The target was a cytochrome c domain-containing protein from Acidimicrobiales, possibly one domain of it: MRRRTRSSTALLAVVFAIAGCTDDAPSLSARAEEGKALAQARGCAACHAGVGSDAAIGPSWRGLWGTTVTLDDGSQVVADEAYVRASARTPDAQRRPGDWVRMPTFSPDQLSDTELDLIIAYLRELGDQ

The starting binder was a nanobody: QVQLQESGGGLVQPGGSLRLSCTASESLSNIDVVGWYRQISGKERELVARILIMYDHTDYSDSVKGRFTITRDNTKNTVYLQMNSLKRGDTAVYYCNAIVLRRGELYQIWGQGTQVTVSS

Here is the predicted structure of the unmutated complex.
Amino acid sequence: MRRRTRSSTALLAVVFAIAGCTDDAPSLSARAEEGKALAQARGCAACHAGVGSDAAIGPSWRGLWGTTVTLDDGSQVVADEAYVRASARTPDAQRRPGDWVRMPTFSPDQLSDTELDLIIAYLRELGDQ
Amino acid sequence: QVQLQESGGGLVQPGGSLRLSCTASESLSNIDVVGWYRQISGKERELVARILIMYDHTDYSDSVKGRFTITRDNTKNTVYLQMNSLKRGDTAVYYCNAIVLRRGELYQIWGQGTQVTVSS
Repeated sequence: MRRRTRSSTALLAVVFAIAGCTDDAPSLSARAEEGKALAQARGCAACHAGVGSDAAIGPSWRGLWGTTVTLDDGSQVVADEAYVRASARTPDAQRRPGDWVRMPTFSPDQLSDTELDLIIAYLRELGDQ
Repeated sequence: QVQLQESGGGLVQPGGSLRLSCTASESLSNIDVVGWYRQISGKERELVARILIMYDHTDYSDSVKGRFTITRDNTKNTVYLQMNSLKRGDTAVYYCNAIVLRRGELYQIWGQGTQVTVSS
């Protein structure tokens, strides 16, 4: 026995070092980075954690995307694009139980559909962590 | 650093009115949220009313809705709490609170408090 095990040891160390050096999580897309910056400029971070603050006035954006949300009428919805868009446009239609602090209604003049699409891109990619 | 100065507290009869003022050391456009809290003796401090400055969006607790109004005057860097139809249960120390997001850091600033007493 006989064979060249010295080279195999170096290859194994390189493989483990590569695995150990992958602490750089994939960065946000340019679209999602723009959405994050826009959300901050529109004041979302003053109430929502996960967009550059740990604010706790509104629900956290961390881990929100794709979860099931229970509303005050007992119905359940998935926190997807439609949920986020409705939260911005008609927040009173989607209230959580016991929450008397209301999210503002954002008209398209205050937050355009294109701008909201960018914020949604951030929320979606934030969920991928 | 934002500083808050409250004024306008005092003694008032039931059914009376008072107007509290909260003056900021900076432009209100540098502040994200202003809230009025109160501490009733023997209880925890509770949010009474708030305003999101950018959107002029206001919220009120159920105990004060319809009687209290939060407003602002940008030229005086001041947020007001107009308190009408005051009840003995409104007796408390009232605090102004500001939330400021600056370069990704959240700052919460409190005023010193002002006593409101509603007596028979």

The site combined a helical region of the target, including Q40, R42, A45 and A46, with loops bearing G52 to I57 and W100 to Q110. The binder's CDR2 lay against target R42 and the W100 to F106 stretch, with framework residues beside W100. CDR1 touched target A46, and CDR3 reached A45, S53, A55 and I57. Residues are numbered sequentially along each chain, not by an antibody scheme. All structures and effects reported here were computed from a model and, though plausible, have not been checked by experiment.

The starting design served as the first baseline. The first candidate made the replacement G104P in CDR3, where the glycine only grazed target G52. The predicted effect was negative, and glycine stayed. The model could not place this variant reliably; proline may have restricted a backbone shape that the loop needed.

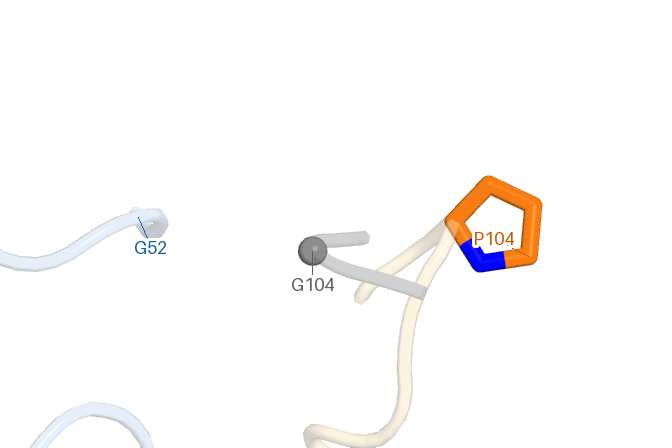
G104P laid onto the earlier design's pose near target G52, with the old side chain in gray, the new one in orange and the target in blue. Here and below, any dashes link polar atoms that lie close in one sampled model; only those that persist from model to model count as bonds in the text.

The next candidate combined D32Q and V33I in CDR1 with I99G in CDR3. Binder D32 had rested on target A46, V33 had brushed the same alanine, and I99 had lain against target I57. The set was predicted to boost binding greatly and became the baseline. Q32 hydrogen-bonded to the backbone of target Q40, I33 settled on A46, and G99 made no lasting contact. CDR3 contacts also shifted: binder G104 gained a backbone hydrogen bond to target Q40, L106 exchanged target A55 for A46, and L101 left target A45. A neutral amide, a larger hydrophobic group or a freer loop could each have helped, but their effects were not separated.

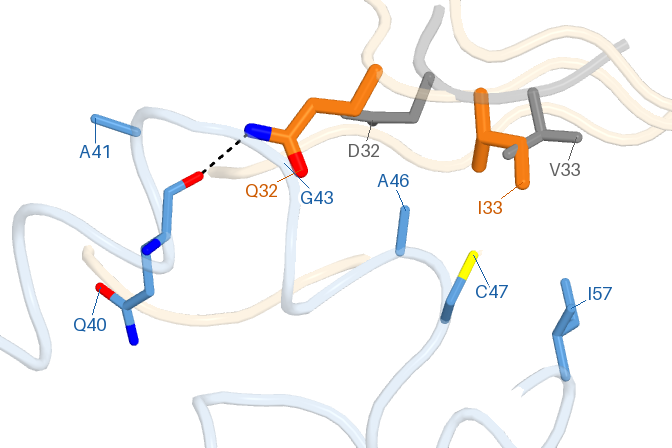
D32Q and V33I with target Q40, A46 and neighbouring residues.

I33P, Y55R and L106I were then tried together. Binder I33 had touched target A46, while Y55 had hydrogen-bonded to the backbone of target R42 and lain against R42, F106 and Q110. Binder L106 had contacted target A45, A46 and S53 and shared a backbone hydrogen bond with G52. The predicted effect was strongly negative, and the baseline stood. No dependable arrangement emerged, so the loss could not be assigned to any one replacement.

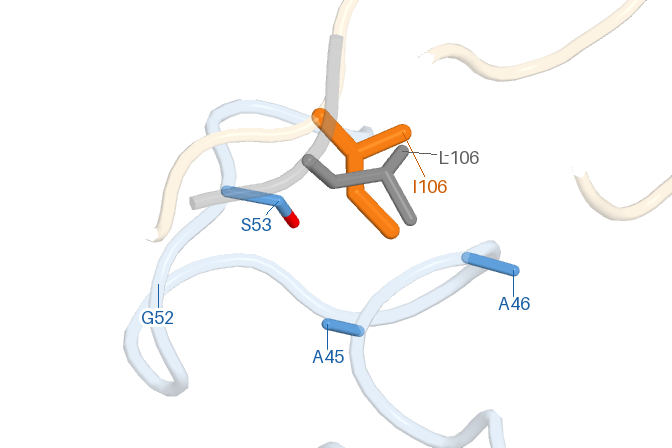
L106I beside target A45, A46, G52 and S53.

D59S altered a CDR2 aspartate that had contacted target W100, V101 and R102 and hydrogen-bonded to the R102 backbone. It was predicted to boost binding and was carried forward. Serine kept that bond and the contacts with W100 and V101, although binder H57 lost its own bond to R102 and binder Y55 left target Q110. The contacts did not explain the gain. Possibly a neutral hydroxyl cost less to withdraw from water than a carboxylate did.

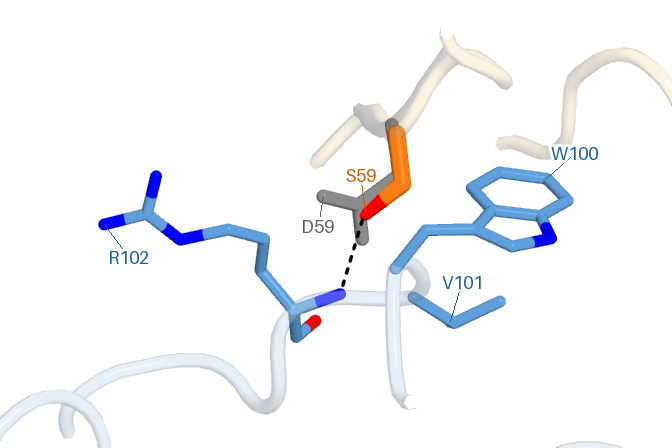
D59S with target W100, V101 and R102.

Another candidate carried I33L, Y55W and S59T. In the baseline, I33 met target A46, Y55 bonded to the backbone of target R42 while touching R42 and F106, and S59 engaged target W100 to R102. Binding was predicted to diminish sharply, and none of the three was kept. The model found no convincing complex. Each replacement preserved broad chemical character but changed shape, suggesting a close fit at one or more of these positions.

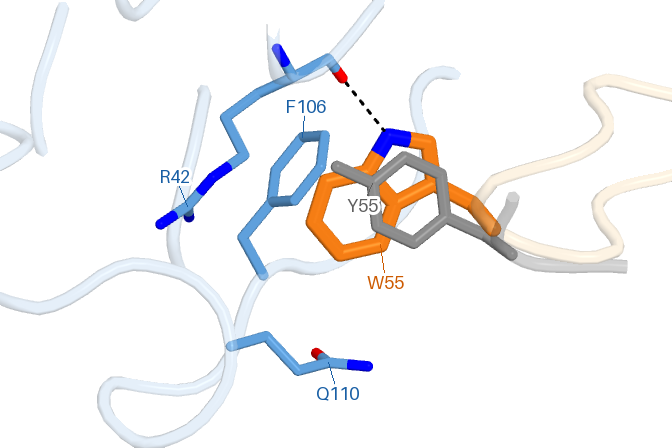
Y55W near target R42, F106 and Q110.

Y55F removed only the hydroxyl from the binder tyrosine that lay against target R42 and F106 and bonded to the R42 backbone. The predicted effect was large and negative, so tyrosine remained. The variant had no reliable placement. Because phenylalanine retained the ring, the result pointed to the hydroxyl, and probably its hydrogen bond, as an anchor for CDR2.

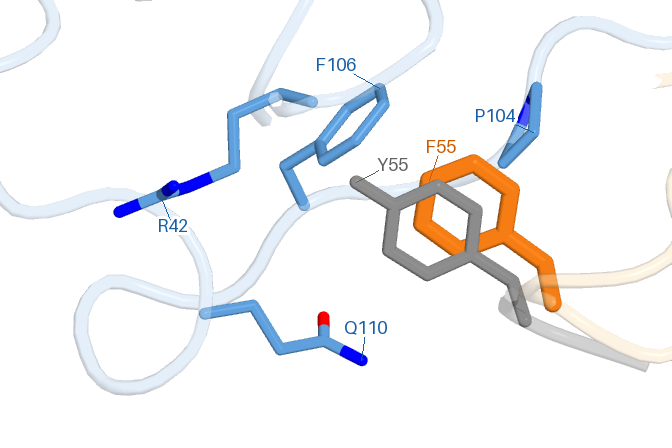
Y55F among target R42, P104, F106 and Q110.

M54F, Y55Q and G104Y came next. Binder M54 had leaned on target R42, Y55 had engaged R42 and F106, and the G104 backbone had bonded to target Q40. Together they were predicted to diminish binding greatly, leaving the baseline unchanged. New contacts could not be trusted. Loss of the tyrosine at 55 may have been enough, although added bulk at 54 or 104 could also have contributed.

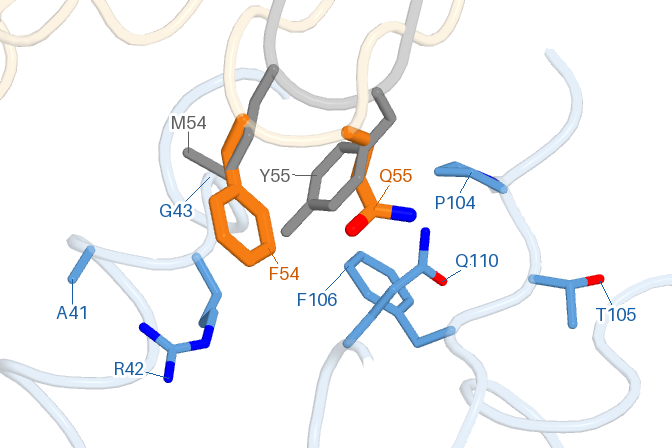
Y55Q and M54F with target R42, P104, F106 and nearby residues.

Y55K put lysine in place of the same tyrosine, the binder's partner for target R42 and F106. Its predicted effect was strongly negative, and it was dropped. The model did not settle on a bound arrangement. Lysine can donate hydrogen bonds, but it offered no flat ring and would have brought positive charge near a target arginine, both plausible disadvantages.

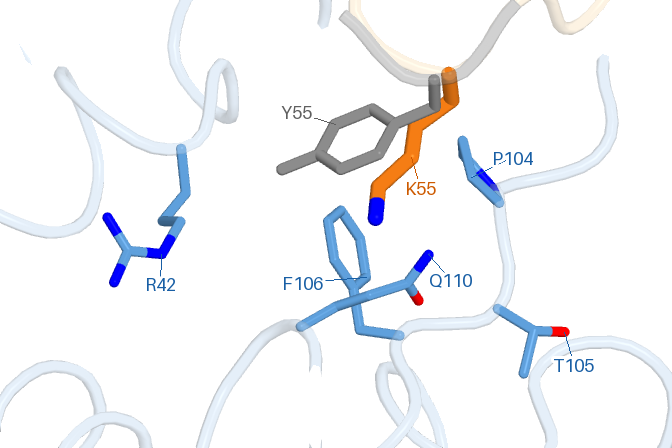
Y55K near target R42, P104, T105, F106 and Q110.

R50Y changed a CDR2 arginine that had touched target V101 and hydrogen-bonded to the backbone of target R102. The predicted effect was positive, and this candidate became the baseline. Tyrosine preserved both interactions and also reached target I57 and W100. Nearby, binder H57 regained its bond to the R102 backbone, and binder S59 gained one to the W100 backbone. An aromatic ring with a polar tip probably suited this largely hydrophobic patch better than a charged group did.

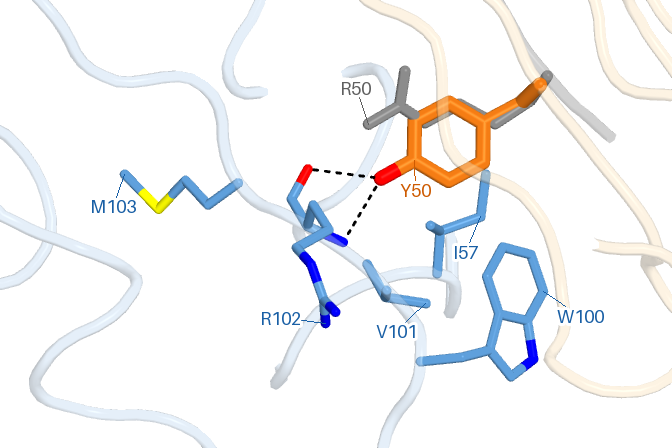
R50Y with target I57, W100, V101, R102 and M103.

L52Y introduced tyrosine at a CDR2 position where leucine had rested on target P104. It was predicted to diminish binding markedly, and leucine was retained. Y52 nevertheless contacted target R42, P104 and F106 and bonded to the R42 backbone. Meanwhile, binder Y50 lost target I57 and W100, and binder L47 moved from target W100 to V101. The larger ring seemed to win its local contacts by disturbing the fit elsewhere.

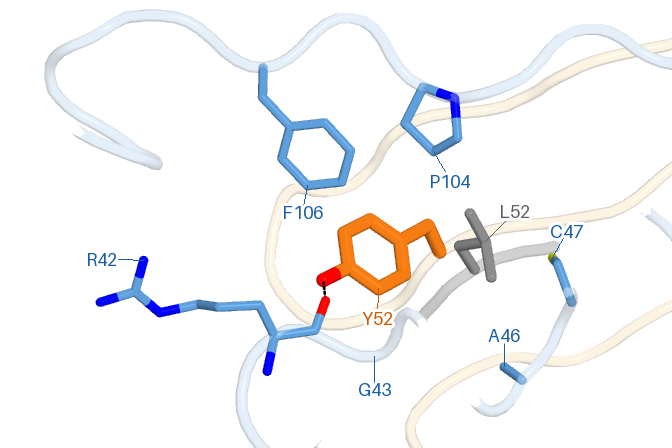
L52Y with target R42, P104, F106 and surrounding residues.

Y55N placed a short amide where the binder's tyrosine had spanned target R42 and F106 and bonded to the R42 backbone. Predicted binding diminished steeply, and the baseline held. Asparagine merely skimmed target P104. It was apparently too short to reach the tyrosine's partners, consistent with a position that needed both the ring's reach and the hydroxyl at its end.

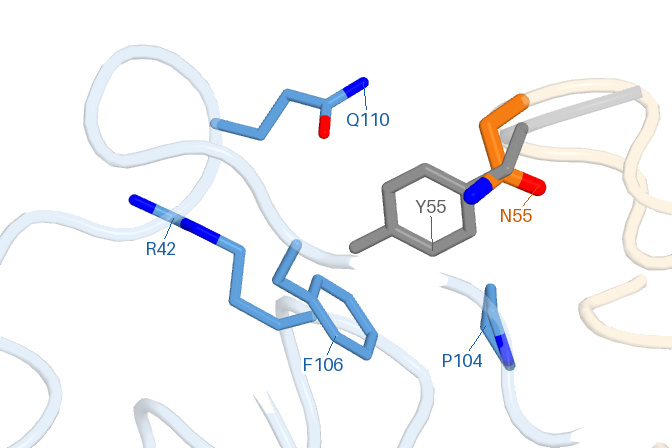
Y55N beside target R42, P104, F106 and Q110.

Q32N shortened the CDR1 side chain that had hydrogen-bonded to the backbone of target Q40. The predicted effect was about neutral, and glutamine stayed. Asparagine lost the bond and only brushed target A46. That bond therefore seemed dispensable, and was unlikely by itself to explain the earlier gain from D32Q, V33I and I99G.

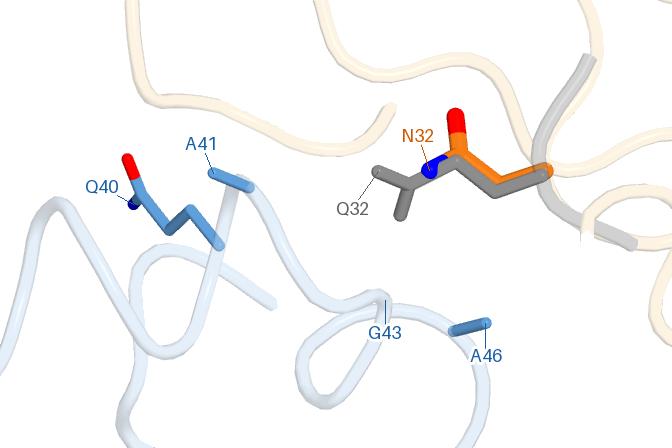
Q32N near target Q40, A41, G43 and A46.

S59N replaced a binder serine that by now touched target W100 and R102 and bonded to the backbone of each. Predicted binding was essentially unchanged, and serine was kept. Asparagine held both contacts and the R102 bond, but not the W100 bond. Since asparagine is close to aspartate in size, its tolerance suggested that the benefit of D59S had come more from removing charge than from reducing bulk.

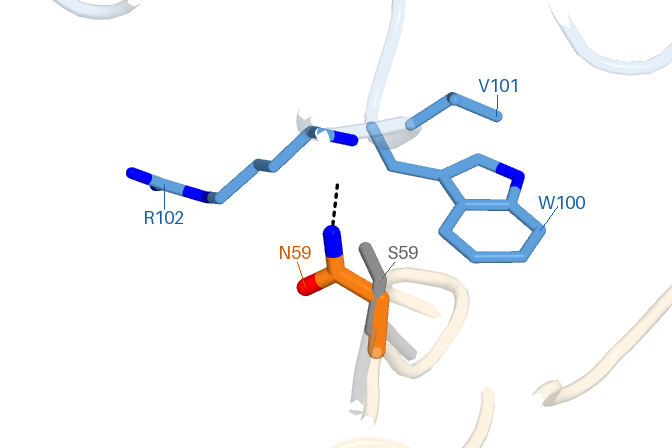
S59N with target W100, V101 and R102.

A further candidate joined Y50M, S59T and L106D. Binder Y50 had covered target I57, W100 and V101 and bonded to R102, while S59 had bonded to W100 and R102. Binder L106 had lain on target A45 and A46, with a backbone bond to G52. The predicted effect was strongly negative, and the set was discarded. M50 touched only target C47, T59 only V101, and D106 nothing consistently; binder G104 also lost its bond to target Q40. Losing the aromatic ring and bringing a charge to a pair of alanines were both plausible causes, though neither was tested alone.

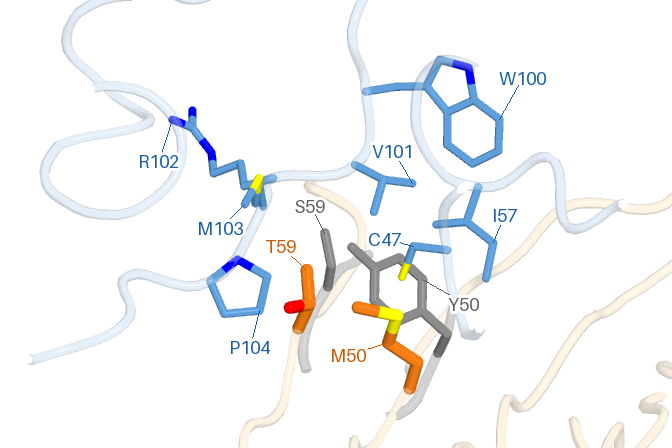
Y50M and S59T with target C47, I57 and W100 to P104.

G104D added an acidic side chain to the CDR3 residue whose backbone bonded to target Q40. It was predicted neither to boost nor to diminish binding appreciably, so glycine remained. Aspartate kept the bond, as might be expected of a main-chain interaction. The position evidently had room for a side chain, which suggested that proline's earlier penalty arose from its unusual backbone.

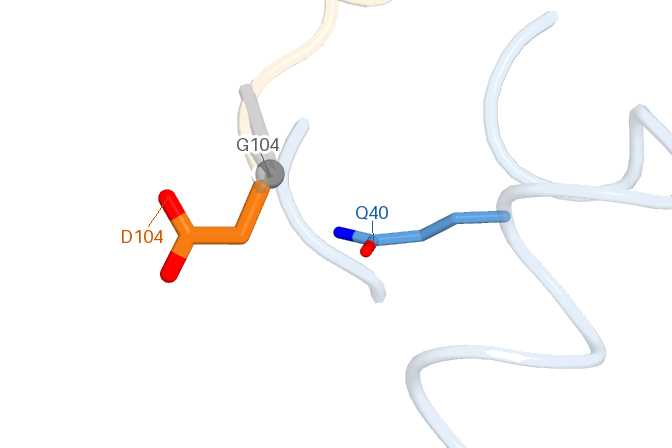
G104D beside target Q40.

Q108V changed a CDR3 glutamine that had made only glancing contact with target A55. The predicted effect was negligible, and the baseline was retained. Valine formed no persistent contact, so this position probably lay too far toward the rim to matter much.

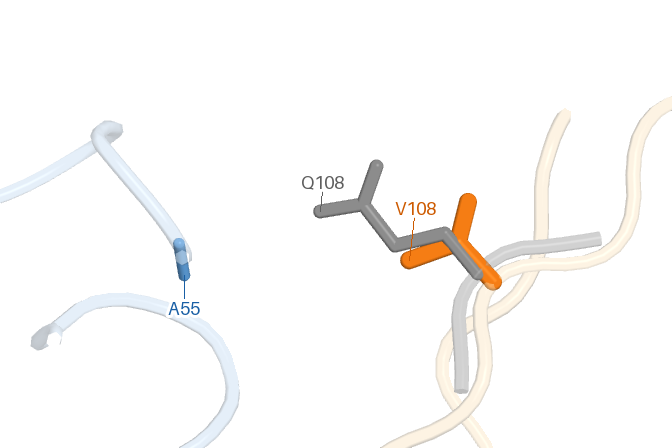
Q108V near target A55.

The best design overall carried D32Q, V33I, R50Y, D59S and I99G. Its interface was modelled with confidence, and its predicted binding was far better than that of the start: QVQLQESGGGLVQPGGSLRLSCTASESLSNIQIVGWYRQISGKERELVAYILIMYDHTSYSDSVKGRFTITRDNTKNTVYLQMNSLKRGDTAVYYCNAGVLRRGELYQIWGQGTQVTVSS

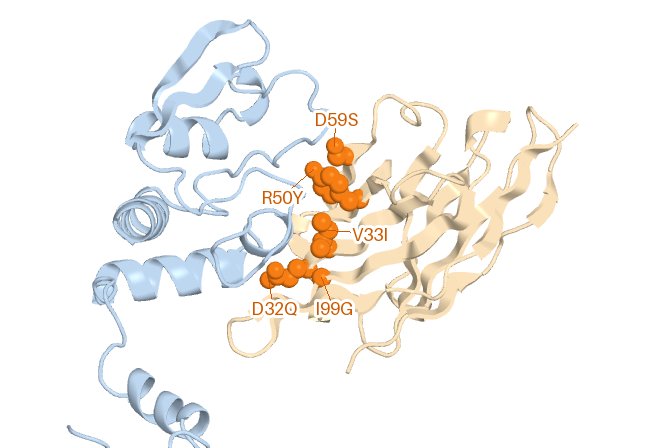
The whole final complex, with the target in pale blue, the binder in pale orange and the side chains that differ from the start as orange spheres.

Taken together, the predictions favored a binder whose CDR2 covered the target's nonpolar surfaces while hydrogen-bonding to its exposed backbone. The clearest preference was tyrosine at binder position 55, against target R42 and F106, where even phenylalanine did not substitute. Tyrosine was also favored at 50, across target I57, W100 and V101, along with a small, neutral, polar residue at 59. Leucine at 52 fitted target P104, and binder M54 and H57 completed this face, although neither was varied alone.

On the helical side, the predictions favored binder Q32, I33 and G99 as a group, with asparagine tolerated at 32. Binder L106 covered target A45 and A46, position 104 used its backbone and accepted glycine or aspartate, and 108 appeared to matter little. They disfavored replacing Y55, placing proline at 104, restoring the original charged residues at 50 and 59, and enlarging 52 to tyrosine, whose added contacts came with a loss of packing around target W100.